The starting design was a 91-residue minibinder that lay with its second and third helices against a helical, arginine-rich face of the archaeal large ribosomal subunit protein uL29.

Target sequence: MKRLELRAKQIRQMSKEERQETLKNLKESLLHERALISMGGSSPSPGKVRGIRRQIARLLTVEREEKR

Starting design: SEEAILRMAEEVESGDNEEYREEISEIVDDALELIGEDPSESRIREFVRDQVAVVLGIDEDEFESLSKETKEKVVDNIEKLFVKVLREKLQ

All structures described here, and every gain, loss or lack of change in binding, were computed rather than measured.

On binder helix 2, Glu19, Glu23, Asp30 and Glu33 formed salt bridges with target arginines, while Leu34 rested on target Ala8 and Thr61. Helix 3 ran along the target from Arg68 to Arg53, and Asp59 in the following loop paired with target Arg34 and Arg53.

The first mutant, V54A, shortened a helix 3 valine that lay against target Arg53 and Arg54. Predicted binding went up, and the mutant became the current lead. Ala54 touched only Arg53, but binder Leu34 and Asp50 gained hydrogen bonds to target Arg12 and Thr61, respectively. Removing the branched side chain may have let the helices settle differently.

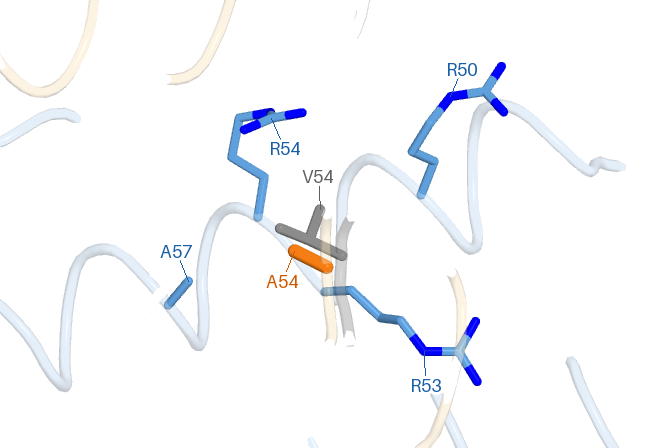
V54A is shown with the old side chain in gray, the new one in orange, and target Arg50, Arg53, Arg54 and Ala57 in blue. Dashes in these pictures mark polar contacts in a single prediction; only those that persist from model to model count as bonds in the text.

Q51W replaced a helix 3 glutamine that hydrogen-bonded to target Thr61. Modelled binding strength seemed level with the current lead, which was retained. The tryptophan kept that bond and added packing against target Arg54, Ala57 and Arg58. Binder Asp50, however, lost its hydrogen bond to target Thr61 and its packing against Arg64, possibly cancelling the benefit.

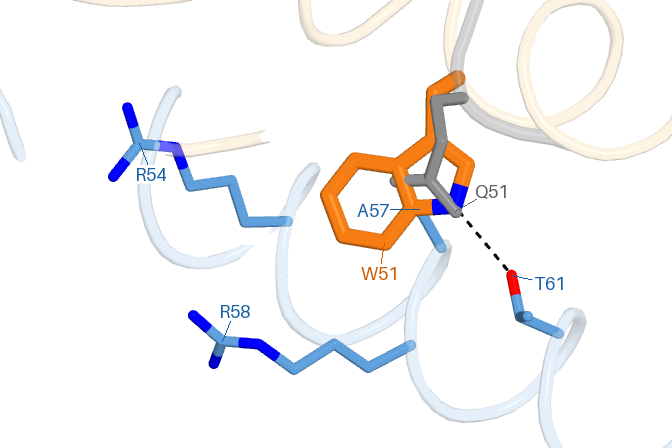
Q51W is shown with target Arg54, Ala57, Arg58 and Thr61.

I58K altered a loop residue that made a backbone hydrogen bond to target Arg53. Under this mutation the interface was expected to weaken, and it was not kept. The backbone bond survived, so the likely cost was a positive charge placed near the arginine.

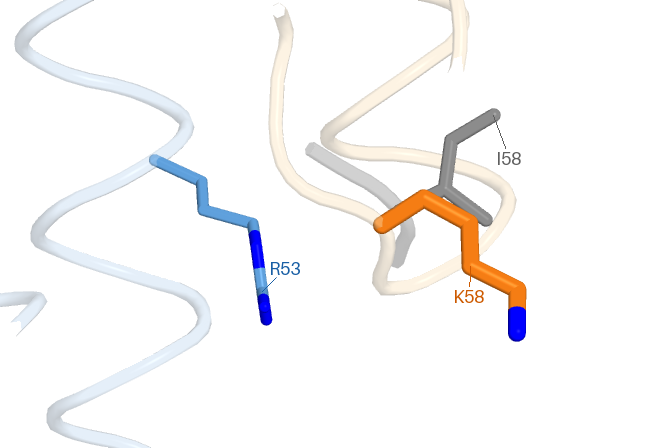
I58K is shown beside target Arg53.

A54Y put an aromatic ring where the helix 3 alanine touched target Arg53. It was predicted to leave binding about unchanged, and alanine stayed. The tyrosine reached target Arg50, Arg53 and Arg54, while binder Asp30 lost its salt bridge to target Arg7 and its packing against Arg58. A flat ring can lie along arginine side chains, which may explain why its bulk was tolerated.

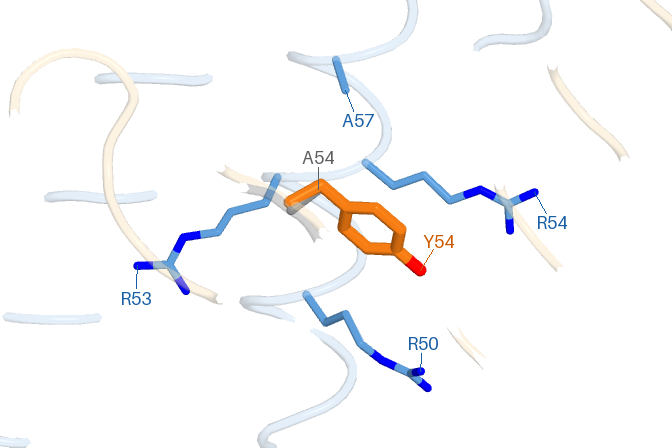
A54Y is shown among target Arg50, Arg53, Arg54 and Ala57.

I27Q changed a helix 2 isoleucine that had no persistent contact with the target. The result was a looser predicted binder than the current lead and was set aside. The glutamine only grazed target Arg54, and binder Asp50 lost its hydrogen bond to target Thr61. The isoleucine may have supported the packing of the binder's own helices.

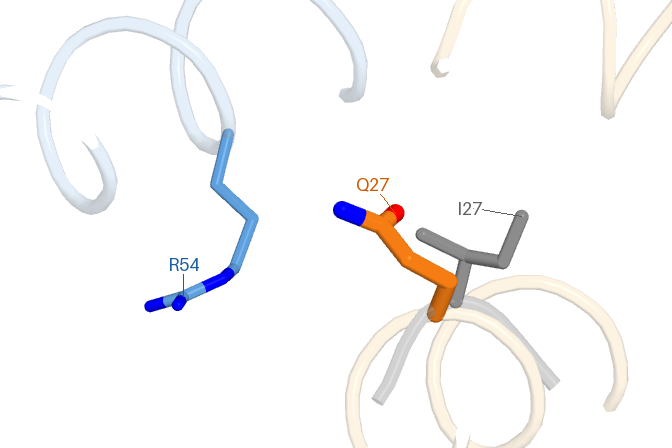
I27Q is shown near target Arg54.

L34W enlarged the helix 2 leucine that rested on target Ala8 and Thr61 and made a backbone hydrogen bond to Arg12. Computed binding dropped, and the lead was unchanged. The tryptophan touched target Ala8, Arg58 and Thr61, but its binder neighbours Asp30, Glu33 and Ile35 all lost packing, suggesting that the rigid ring crowded the site.

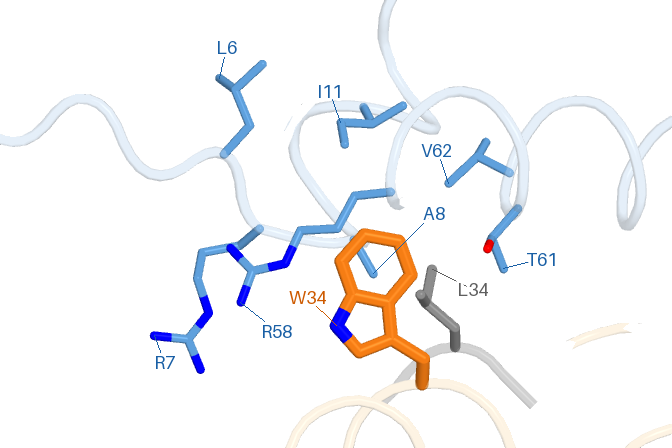
L34W is shown with target residues including Ala8, Arg58, Thr61 and Val62.

L34M exchanged the same leucine for methionine. The prediction was that binding went up, and this mutant became the current lead. Met34 still lay against target Ala8 and Thr61, though without the bond to Arg12, and binder Ala54 gained contact with target Arg54. A flexible, unbranched chain probably fitted this patch better than leucine or tryptophan.

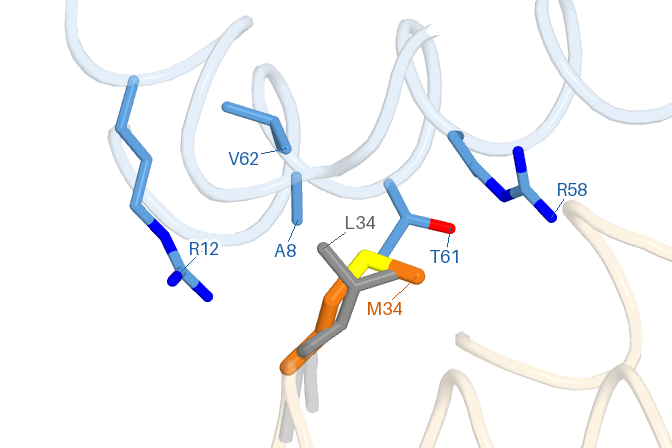
L34M is shown with target Ala8, Arg12, Arg58, Thr61 and Val62.

E19Q neutralized a helix 2 glutamate that by now had no lasting contact with the target. Estimated binding strength appeared to match the current lead, and the mutation was not adopted. Gln19 also found no partner, so this charge seemed dispensable, although binder Asp30 lost its salt bridge to target Arg7.

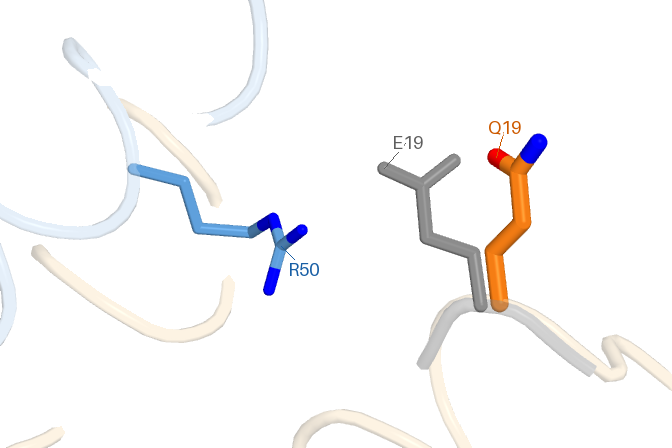
E19Q is shown near target Arg50.

E19M+E33K+I58V changed that same glutamate, the helix 2 glutamate paired with target Arg7, and the loop isoleucine with a backbone bond to target Arg53. The modelled interface became far weaker, and the mutant was discarded. It could not be placed reliably on the target. A lysine facing Arg7 was a plausible cause, but none of these mutations was tested alone.

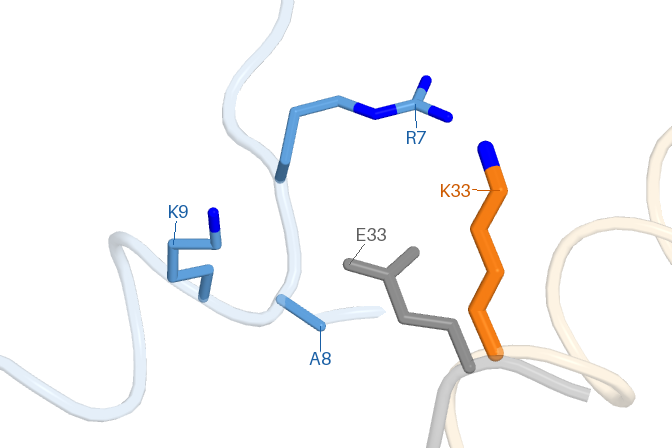
E33K is shown with target Arg7, Ala8 and Lys9.

D50Q+Q51V+V55D altered helix 3. Binder Asp50 had paired with target Arg64, touched Leu60 and hydrogen-bonded to Thr61; binder Gln51 had contacted target Ala57 and Thr61; and binder Val55 had no regular target partner. The combination was predicted to weaken binding greatly and was dropped. No dependable bound arrangement emerged. Lost polar contacts or a charge at a formerly hydrophobic position could each have contributed.

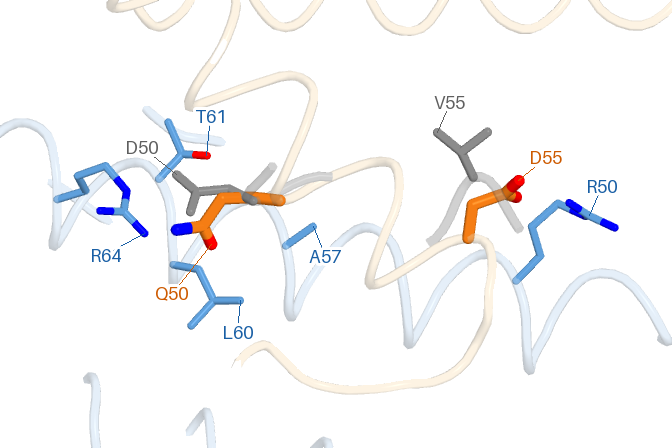
D50Q and V55D are shown laid onto the earlier design's pose, with target Arg50, Ala57, Leu60, Thr61 and Arg64.

R43E reversed the charge of a helix 3 arginine that paired with target Glu65 but also lay against the like-charged Arg68. The mutant was computed to bind about as tightly as the current lead, so arginine remained. Glu43 made no stable target contact, while binder Glu46 gained a salt bridge to target Arg64. Losing an attraction and a repulsion together may have balanced out.

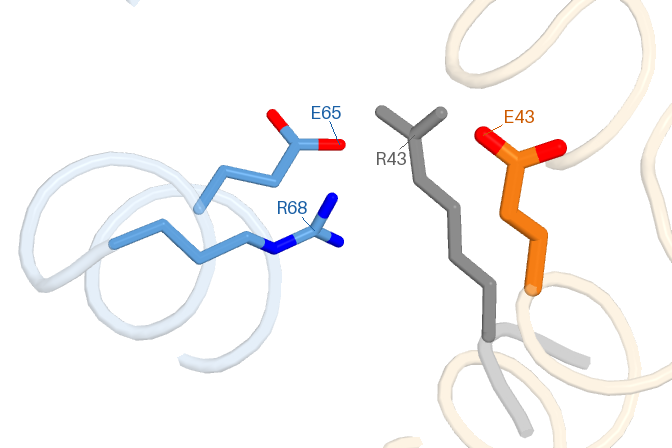
R43E is shown with target Glu65 and Arg68.

S42E+E46D+Q51W changed a helix 3 serine with no consistent target contact, the glutamate that touched target Arg64 and paired with Arg68, and the glutamine at target Ala57 and Thr61. Predicted binding rose, and all three mutations entered the current lead. Glu42 stayed unengaged, Asp46 kept the glutamate's contacts, and Trp51 covered target Arg54, Ala57 and Arg58 while bonding to Thr61. Binder Glu26 also gained a salt bridge to target Arg50. Added negative charge and broader packing may have cooperated, but Q51W alone had been neutral in an earlier lead, and no single mutation could be credited.

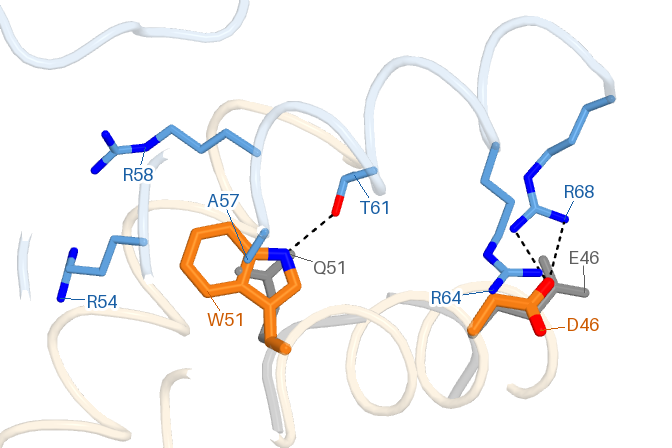
Q51W and E46D are shown with target Arg54, Ala57, Arg58, Thr61, Arg64 and Arg68.

A54L placed leucine where the helix 3 alanine met target Arg53. The computed call was that binding fell sharply, and alanine was kept. Leu54 touched target Arg53 and Arg54, and binder Glu23 lost its packing against target Arg50, changes too small to explain the fall. Since tyrosine had been tolerated and valine disfavored in earlier leads, branched aliphatic shape may have mattered more than size.

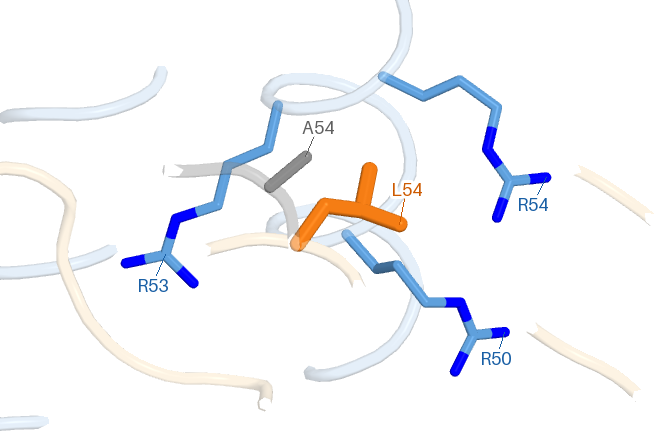
A54L is shown with target Arg50, Arg53 and Arg54.

D46R reversed the charge of the helix 3 aspartate that touched target Arg64 and paired with Arg68. Modelled binding strength seemed far lower than for the current lead, which stood. Arg46 still touched Arg64, but the salt bridge was gone, and repulsion from both target arginines probably added to the cost.

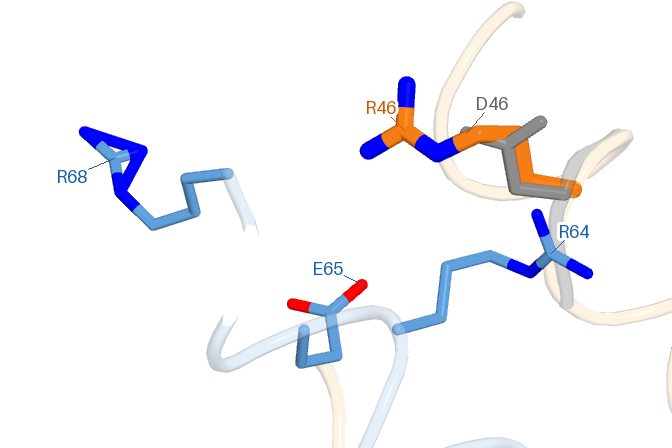
D46R is shown with target Arg64, Glu65 and Arg68.

D30W+D46Y+E60Y put aromatic rings in place of that same Asp46, the helix 2 aspartate bridging target Arg7 and Arg58, and a helix 4 glutamate resting on target Leu60. The interface was expected to become much weaker, and the mutant was rejected. Trp30 spread over target Ala8, Arg58, Thr61 and Val62, and the tyrosines kept contact with target Arg64 and Leu60. The extra packing apparently could not replace the salt bridges lost at binder positions 30 and 46, though the individual effects were not separated.

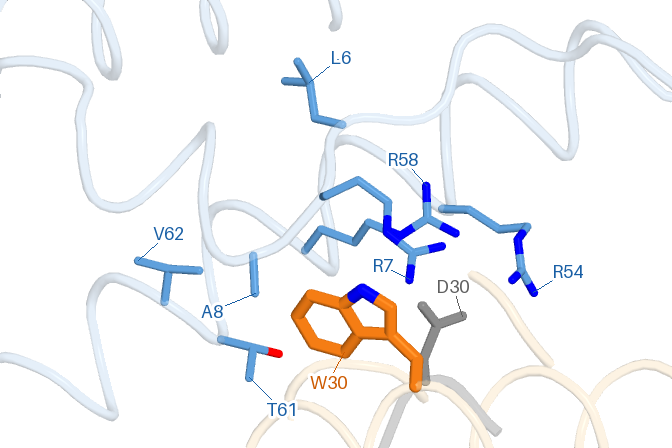
D30W is shown with target residues including Arg7, Ala8, Arg58, Thr61 and Val62.

G57E added an acidic side chain to a loop glycine that made a backbone hydrogen bond to target Arg53. It was predicted to leave binding essentially unchanged and was not carried forward. Glu57 kept the backbone bond but formed no salt bridge, which may be why the extra charge brought no benefit.

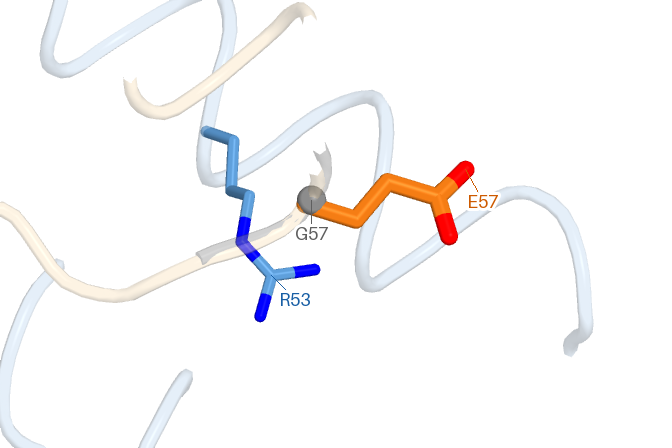
G57E is shown beside target Arg53.

The best design overall carried L34M+S42E+E46D+Q51W+V54A. Its interface was modelled with confidence, and its predicted binding was far better than that of the starting design.

Final design: SEEAILRMAEEVESGDNEEYREEISEIVDDALEMIGEDPSEERIRDFVRDWVAAVLGIDEDEFESLSKETKEKVVDNIEKLFVKVLREKLQ

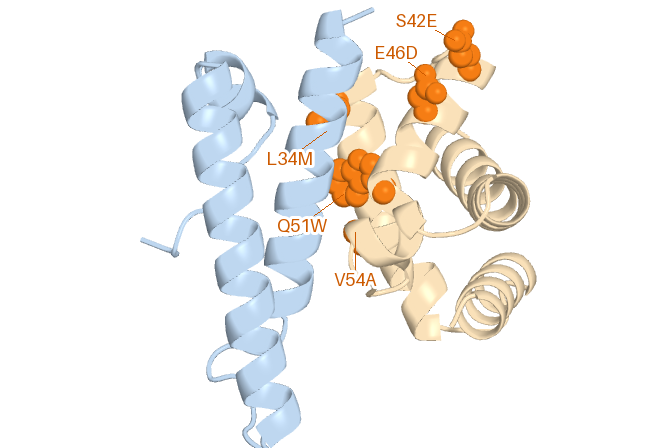
The final complex is shown with the target in pale blue, the binder in pale orange, and the side chains that differ from the start as orange spheres.

Overall, the predictions favored a binder that met this target's arginines with acidic side chains around a small hydrophobic centre. On helix 2, Glu23 and Glu26 paired with target Arg50 and Arg54, Asp30 with Arg7 and Arg58, and Glu33 with Arg7. Further along the binder, Asp46 paired with target Arg68, Asp50 with Arg64, and Asp59 with Arg34 and Arg53. Among these acids, only position 46 was probed by a single mutation. The centre, around target Thr61, was best served by a flexible methionine at binder position 34 alongside Phe47, with a hydrogen-bonding tryptophan or glutamine at 51. Position 54 favored alanine and tolerated tyrosine, while positions 19, 43 and 57 accepted the single changes tried.

The predictions disfavored positive charge at binder positions 46 and 58, valine or leucine at 54, tryptophan at 34, and glutamine in place of Ile27. They also ran strongly against every combination that gave up a salt-bridging negative charge, even when aromatic packing was gained in return.